# Mutating a minibinder against the minor tail protein

The surface of the minor tail protein covered by this 74-residue minibinder was largely helical, with a hydrophobic middle, a tryptophan toward either end and a mostly acidic rim.

Target sequence: MSLRSEDIPLIKQLEDVLVGELDRQYLDGEIESDSTGSAHFDAVDGEITGKPDWFKAVRAVVEALWEEEGR

Starting binder: DEEELSEKKEEKLERILEVIEQKFRAFFKNQNQHHDHHDDYEDDDDFRRLRRHYFSRRGLLYLVLDAYREVRQQ

Co-folded model of the target and the binder:
């Protein structure tokens, strides 16, 4: 049986990393407006509008994964 | 040699990011690669749900974790 129950704590930890980076981009004004003029991030609901830097966000998560492994 | 070790870590990170980009791009491309492009007239709602799924924190995190493990296995 290959359920991913053991991944749940890790996913929650990575979720905090992702939300933190998107919140940082929002607060720093790095999220560009979309065609409707919207650029917003709500850390509670995870709702985002605009054009965040998704590669920076993913990079932050990958770096957290790498540090968690301790290599 | 500390500089050499740091360069190996950066190379591994770049490979992981490239795999993640390819998975994200392939998923997007698969949605657009119907035989006629007009296969589904109501594709707009499914496309929005798909984008929300990948932009939801859990969907994106599963993609990242999957790519990370793929690169780690070599």

At the outset, binder helix 1 lay along target Phe55, Val58, Arg59, Val62, Glu63 and Trp66. Binder helix 3 covered target Trp54 and a patch including Ile11, Leu14, Leu18 and Val61, while its arginines formed salt bridges with target Asp7, Glu15 and Glu69.

Each mutant was made from, and compared with, the best design so far, called the reference. All mutations were in the binder. Every structure and outcome described here was computed, and none was measured in an experiment.

1. Lys9Leu, Lys12Leu, Leu60Phe and Arg72Glu together ranked about the same as the starting design, which remained the reference. Both new leucines touched target Trp66, and Phe60 reached beyond target Trp54 to Leu18 and Val58. Glu72, however, replaced a salt bridge to target Glu69 with a close approach of like charges. Added hydrophobic contact may have offset that repulsion, although the individual effects could not be separated.

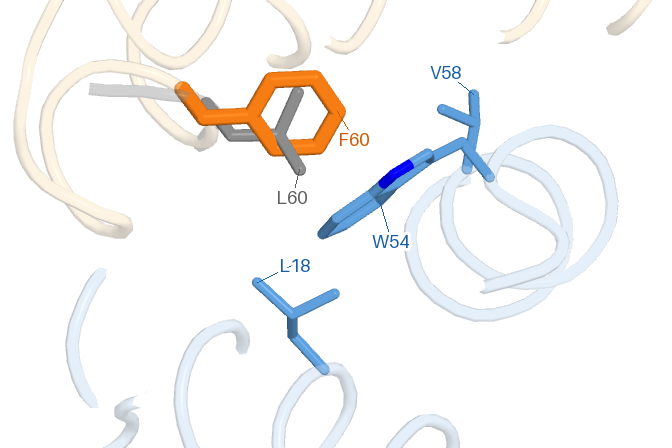
Leu60Phe is shown with the old side chain in gray, the new one in orange, and target Leu18, Trp54 and Val58 in blue. Dashes in these pictures mark polar contacts in a single prediction; only those that persist from model to model count as bonds in the text.

2. Leu13Ile was expected to enhance affinity and became the reference. Isoleucine met the same target residues as leucine, Val62 and Glu63, but the binder shifted. Its Lys9 gained a salt bridge to target Glu67, while its Arg58 and Tyr68 lost polar links to target Glu15 and Glu69. Branching closer to the backbone may have seated the helix differently, but the contacts did not clearly explain the gain.

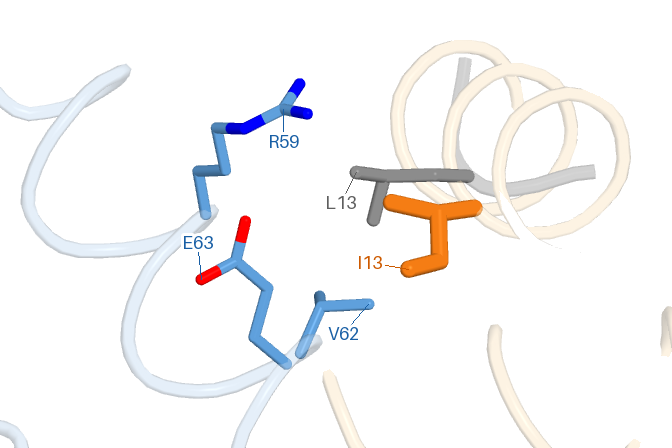
Leu13Ile is shown beside target Arg59, Val62 and Glu63.

3. Leu17Tyr left the ranking essentially unchanged and was not kept. The ring retained leucine's contacts with target Phe55 and Val58 but gave up Arg59. As the binder moved, its Val64 reached target Val58 and its Ile13 left target Val62. A larger side chain apparently fitted here through an exchange of contacts, with no net benefit.

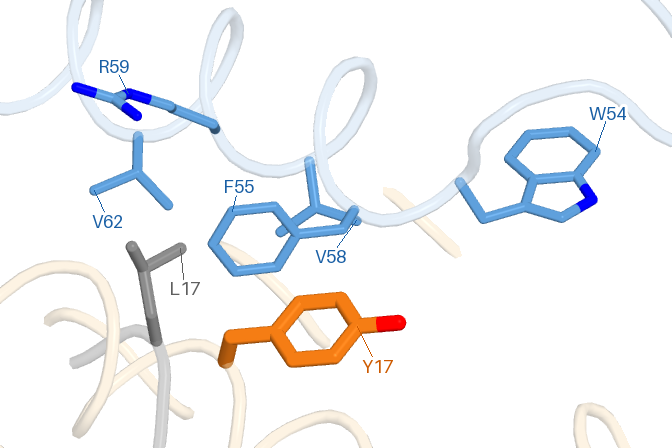
Leu17Tyr appears with target Trp54, Phe55, Val58, Arg59 and Val62.

4. Ile16Met gave a poorer predicted binder and was discarded. Methionine stayed against target Val62 and extended to Trp66, while binder Lys9 lost its salt bridge to target Glu67. A long, flexible side chain may have suited this space less well than a compact, branched one. Reaching another target residue did not in itself improve the design.

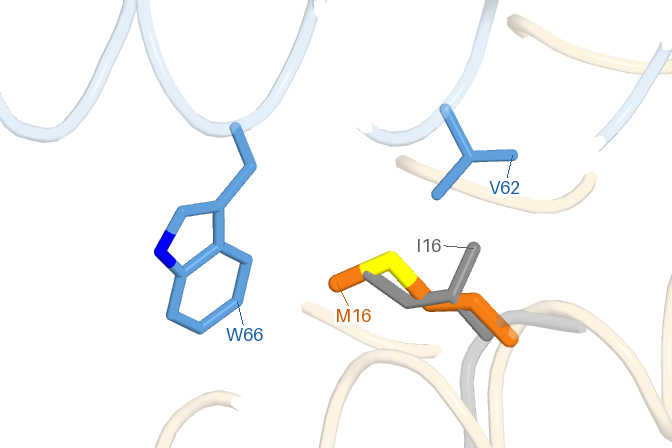
Ile16Met is drawn with target Val62 and Trp66.

5. Ile16Thr ranked higher and joined Leu13Ile in the reference. Threonine preserved the contact with target Val62 and added a hydrogen bond to Trp66. Binder Ile13 and Val71 also met that tryptophan, and binder Tyr68 regained its hydrogen bond to target Glu69, although helix 3 lost some packing elsewhere. Threonine is branched like isoleucine but smaller, with a hydroxyl that can pair with an indole NH, so it may have helped the binder close around the ring.

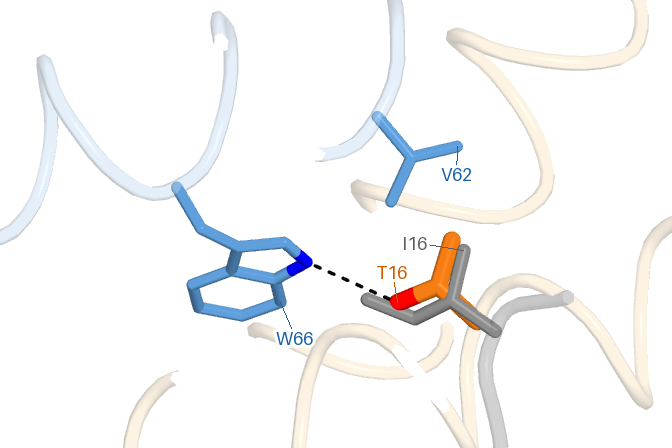
Ile16Thr is drawn with target Val62 and Trp66.

6. The combination of Leu17Trp, Arg51Val, Leu60Val and Leu61Asn was predicted to be harmful and was dropped. In a shifted pose, Trp17 met target Phe55 and Val58 in place of Arg59 and Val62, and Val51 reached target Trp54 and Val58. Val60 lost target Trp54 and only grazed Val58. Where Leu61 had covered target Ile11, Leu14, Glu15 and Val61, Asn61 kept just Leu14. A polar amide in this greasy patch was a plausible cost, but no single mutation could be blamed.

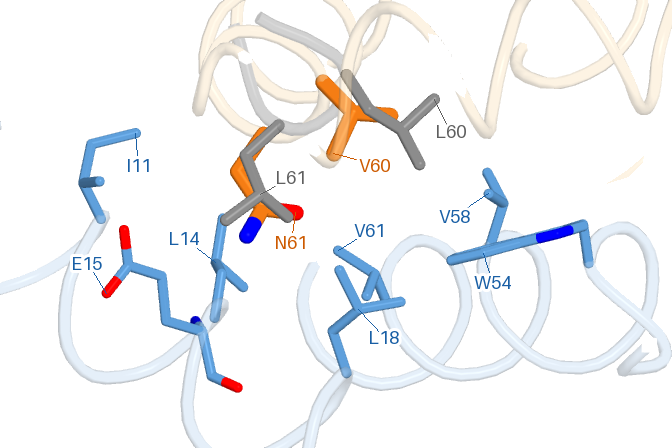
Leu61Asn and Leu60Val are shown with target Ile11, Leu14, Glu15, Leu18, Trp54, Val58 and Val61.

7. Lys9Leu was predicted to be harmless but no improvement, so the reference stood. Lysine had lain against target Trp66 and Glu67, whereas leucine touched only Trp66. The hydrocarbon portion of either side chain can rest on an aromatic ring, which may explain why the charge was dispensable.

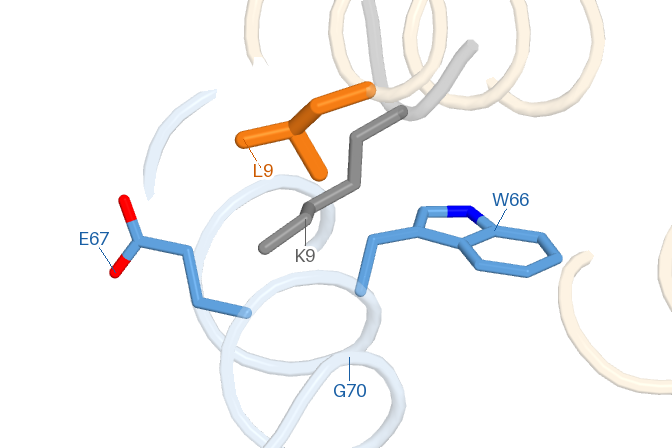
Lys9Leu appears beside target Trp66, Glu67 and Gly70.

8. With Asp66Glu, the design ranked level with the reference, and the mutation was not retained. Aspartate had contacted target Met1, while the longer glutamate only brushed it. Chain ends are often mobile, so this contact probably contributed little.

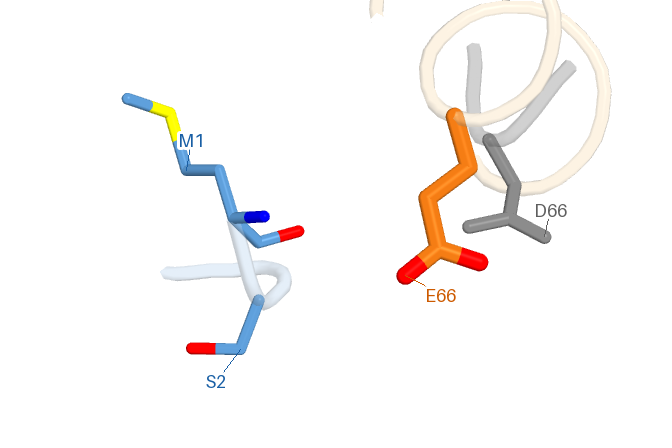
Asp66Glu is shown near target Met1 and Ser2.

9. Val71Ala made no clear difference to predicted affinity and was set aside. Shortening the side chain removed most of its contact with target Trp66, while binder Val64 regained target Val61. Several other binder residues already surrounded the tryptophan, perhaps making this valine redundant.

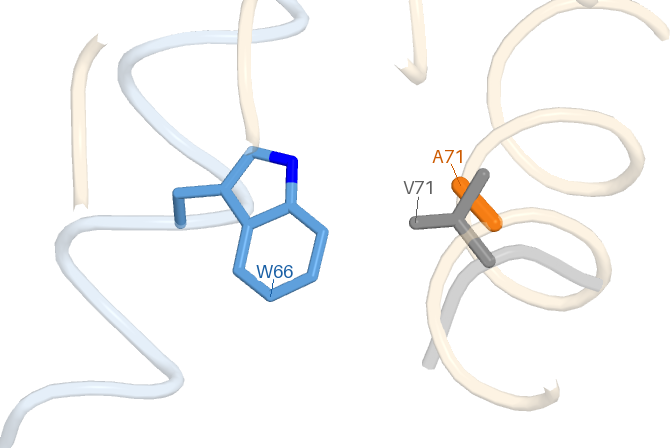
Val71Ala is drawn next to target Trp66.

10. Leu61Ala ranked neither better nor worse, leaving the reference in place. Alanine kept target Ile11 but lost Leu14, Glu15 and Val61, and binder Arg57 lost its polar links to target Glu15 and Gly46. Meanwhile, binder Ile13, Leu50 and Val64 picked up target Arg59, Trp54 and Val61, respectively. Those gains may have compensated, since a leucine that looked central proved replaceable in the model.

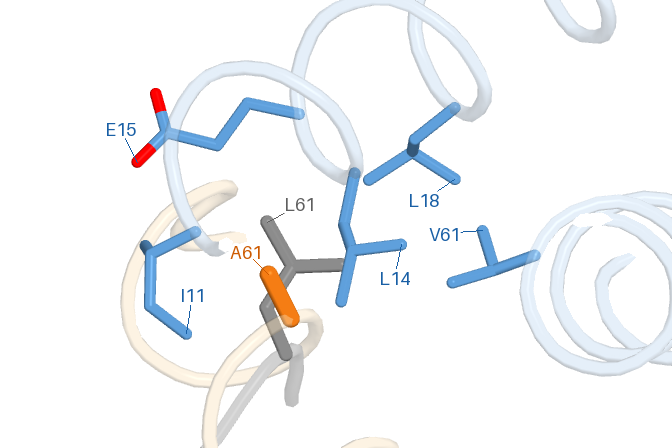
Leu61Ala is shown among target Ile11, Leu14, Glu15, Leu18 and Val61.

11. Lys12Glu, Leu17Arg, Arg51Leu and Leu61Phe produced a far poorer predicted binder, which was rejected. The mutant could not be placed reliably on the target, so its contacts were unknown. In the reference, binder Lys12 had touched target Trp66, Leu17 had met target Arg59 and Val62, Arg51 had been peripheral, and Leu61 had covered the patch around target Leu14. Arginine might have repelled target Arg59, or phenylalanine might have crowded that patch, but both ideas remained conjecture.

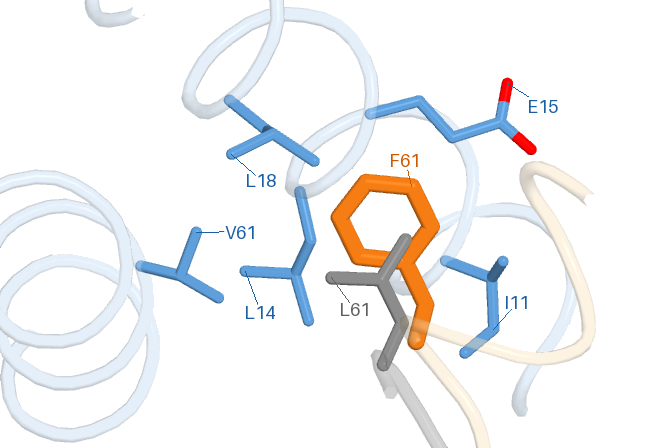
Leu61Phe is shown among target Ile11, Leu14, Glu15, Leu18 and Val61.

12. Leu60Met was expected to leave affinity about the same and was not adopted. Methionine held leucine's contacts with target Trp54 and Val58 and added Leu18. This hydrophobic site seemed to accept a longer side chain without rewarding the extra reach.

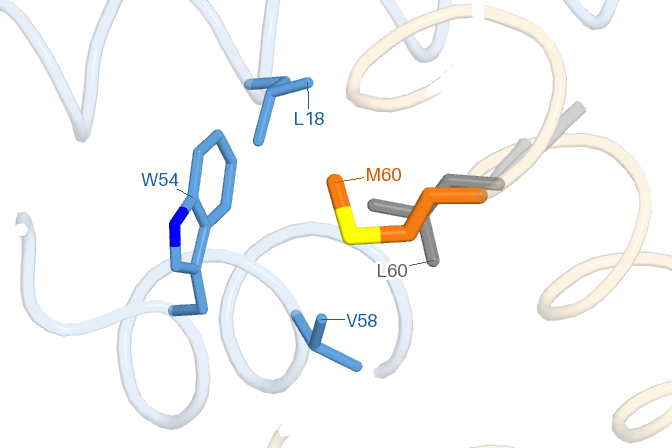
Leu60Met appears with target Leu18, Trp54 and Val58.

13. The Arg48Gln mutant ranked alongside the reference and did not replace it. Arginine had only skimmed target Asp34, and glutamine made similarly faint contact with target Lys51 and Pro52. Neither engaged the target firmly, which probably explained the indifference to charge at this helix 2 position.

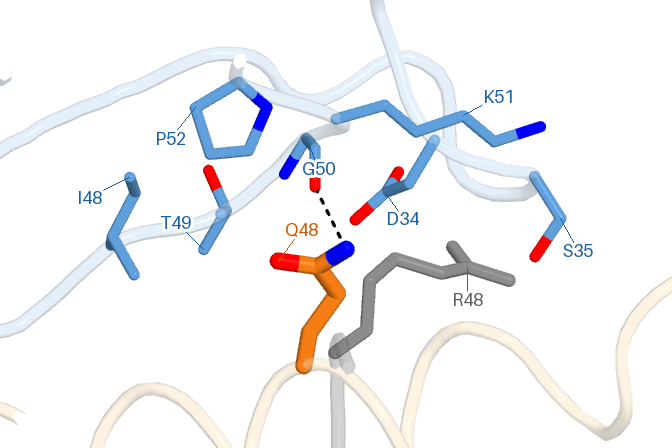
Arg48Gln is drawn with target residues including Asp34, Lys51 and Pro52.

14. Arg57Met, Arg58Ala, Asp66Glu and Arg72Ala were jointly predicted to be neutral, and none was carried forward. Met57 still lay against target Leu18 and Gly46, but the salt bridges from positions 57 and 58 to target Glu15 disappeared. Ala58 lost target Ile11, Ala72 lost target Trp66, and Glu66 scarcely reached target Met1. Binder Thr16 also lost its hydrogen bond, while binder Lys9 gained a salt bridge to target Glu63. Exposed ion pairs compete with water, so those removed may have been worth little, or the new one may have compensated.

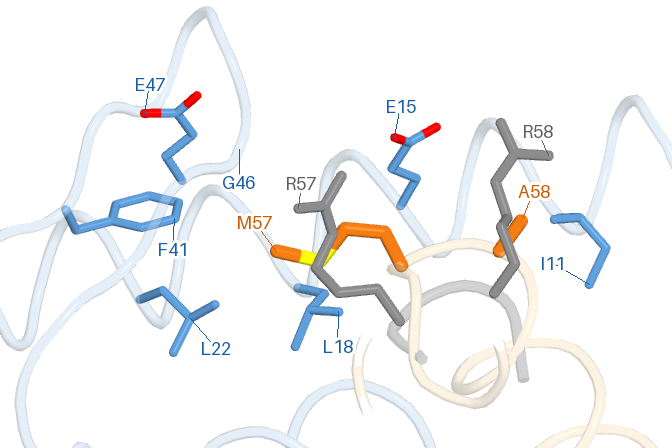
Arg57Met and Arg58Ala are shown with target residues including Ile11, Glu15, Leu18 and Gly46.

15. Combining Lys12Leu, Leu17Tyr, Asp45Glu and Val71Ala left the ranking much as it was, and the reference stayed. Leu12 kept target Trp66, Tyr17 traded target Arg59 and Val62 for Phe55 and Val58, and Ala71 lost target Trp66. Position 45 made no lasting contact in either form. The binder shifted, bringing its Phe28 onto target Trp54 and breaking the hydrogen bond from its Thr16. That bond therefore seemed dispensable when other contacts rearranged.

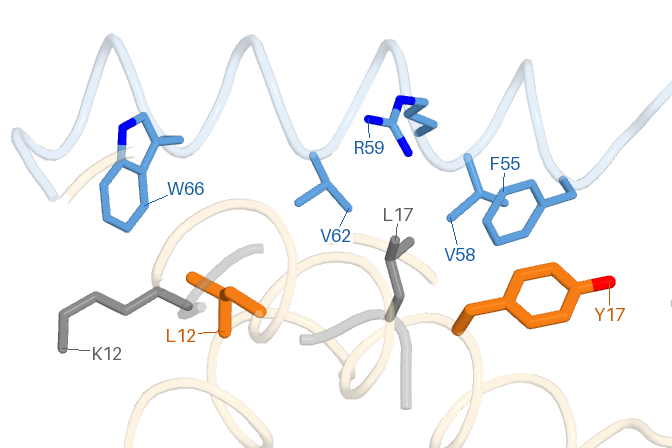
Leu17Tyr and Lys12Leu appear with target Phe55, Val58, Arg59, Val62 and Trp66.

16. Lys9Arg was an equivalent predicted binder and was not kept. Like leucine before it, arginine retained target Trp66 and gave up the contact with Glu67. The position appeared to accept quite different side chains with enough hydrocarbon to lie on the ring.

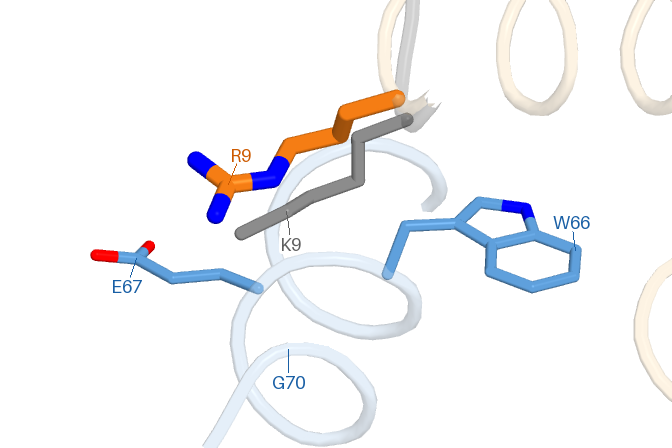
Lys9Arg appears beside target Trp66, Glu67 and Gly70.

17. Together, Lys9Arg, Ile13Met, Thr16Ser and Asp44Lys were expected to reduce affinity sharply, so the reference held. Arg9 left target Trp66 and Glu67, while Met13 kept target Glu63 and Trp66 but lost Val62. Ser16 lost both target Val62 and the hydrogen bond to Trp66, and position 44 remained out of steady contact. Binder Ile20 and Leu60 also left target Val58. Because Lys9Arg alone had been neutral, losing the branched side chains over target Val62 was a plausible cause, though neither of those mutations was tested separately.

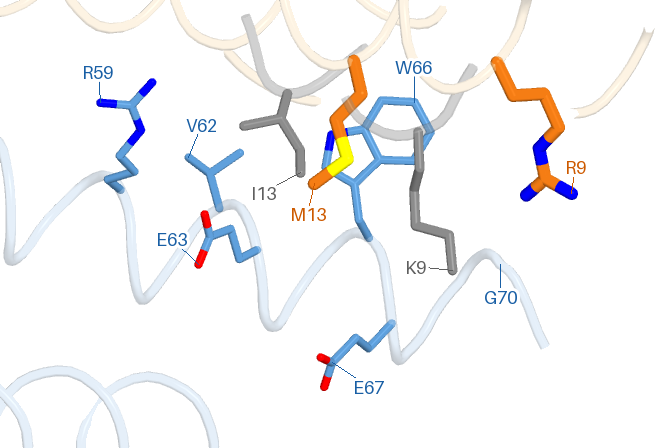
Ile13Met and Lys9Arg are drawn with target Arg59, Val62, Glu63, Trp66, Glu67 and Gly70.

18. Glu2Pro, Lys9Leu, Asp43Phe and Phe47Tyr ranked better as a group, and all entered the reference. Positions 43 and 47 in helix 2 had made no steady target contact, but Phe43 now rested on target Phe55 and Tyr47 on target Trp54. Binder Asp44 gained a hydrogen bond to the backbone of target Trp54, despite approaching the like charge of target Asp53. Leu9 kept target Trp66, and position 2 stayed off the interface. As Lys9Leu alone had been neutral, the new aromatic contacts were the likeliest explanation, although their contributions were not isolated.

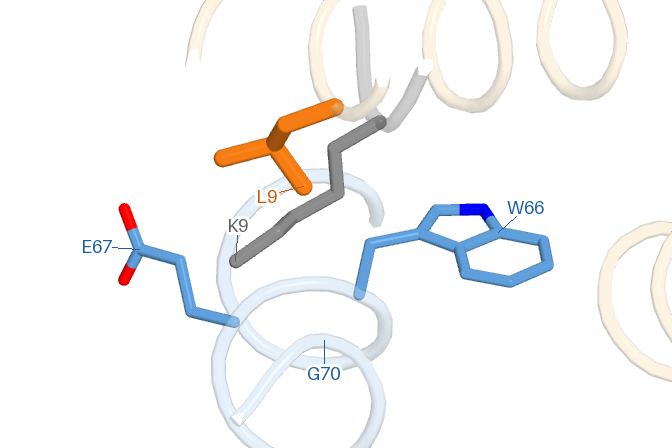
Lys9Leu is shown with target Trp66, Glu67 and Gly70.

This last mutant was the best design overall, carrying Glu2Pro, Lys9Leu, Leu13Ile, Ile16Thr, Asp43Phe and Phe47Tyr. It ranked far higher than the starting binder, and its interface was predicted with moderate confidence.

Final binder: DPEELSEKLEEKIERTLEVIEQKFRAFFKNQNQHHDHHDDYEFDDDYRRLRRHYFSRRGLLYLVLDAYREVRQQ

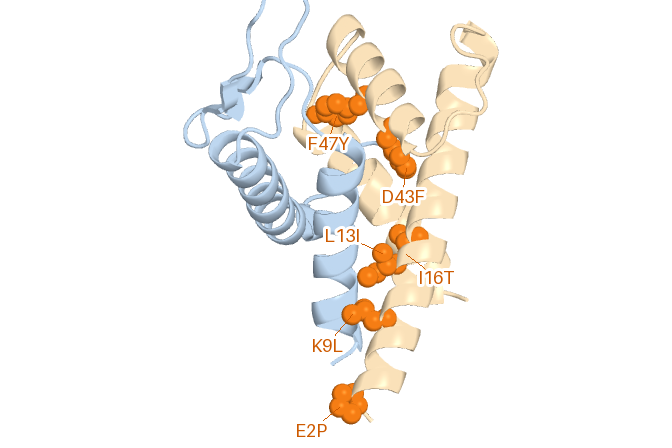
The whole final complex is shown with the target in pale blue, the binder in pale orange and the side chains that differ from the start as orange spheres.

Against this target, the predictions favored compact, beta-branched side chains facing target Val62 and Trp66. Isoleucine at binder position 13 and threonine at 16 each improved the ranking as single mutations, although threonine's hydrogen bond may not have been its whole contribution. The predictions also favored a design with aromatic residues at binder positions 43 and 47, covering target Phe55 and Trp54, with the caution that these arrived in a group.

Leucines at binder positions 17, 60 and 61 supplied much of the remaining hydrophobic contact, yet tolerated tyrosine, methionine and alanine, respectively. Binder position 9 accepted lysine, leucine or arginine, and the salt bridges to target Glu15 appeared negotiable. The clearest thing to avoid was methionine at binder position 16. The predictions also disfavored combinations that removed the branching at both 13 and 16, or that paired tryptophan or arginine at 17 with asparagine or phenylalanine, respectively, at 61.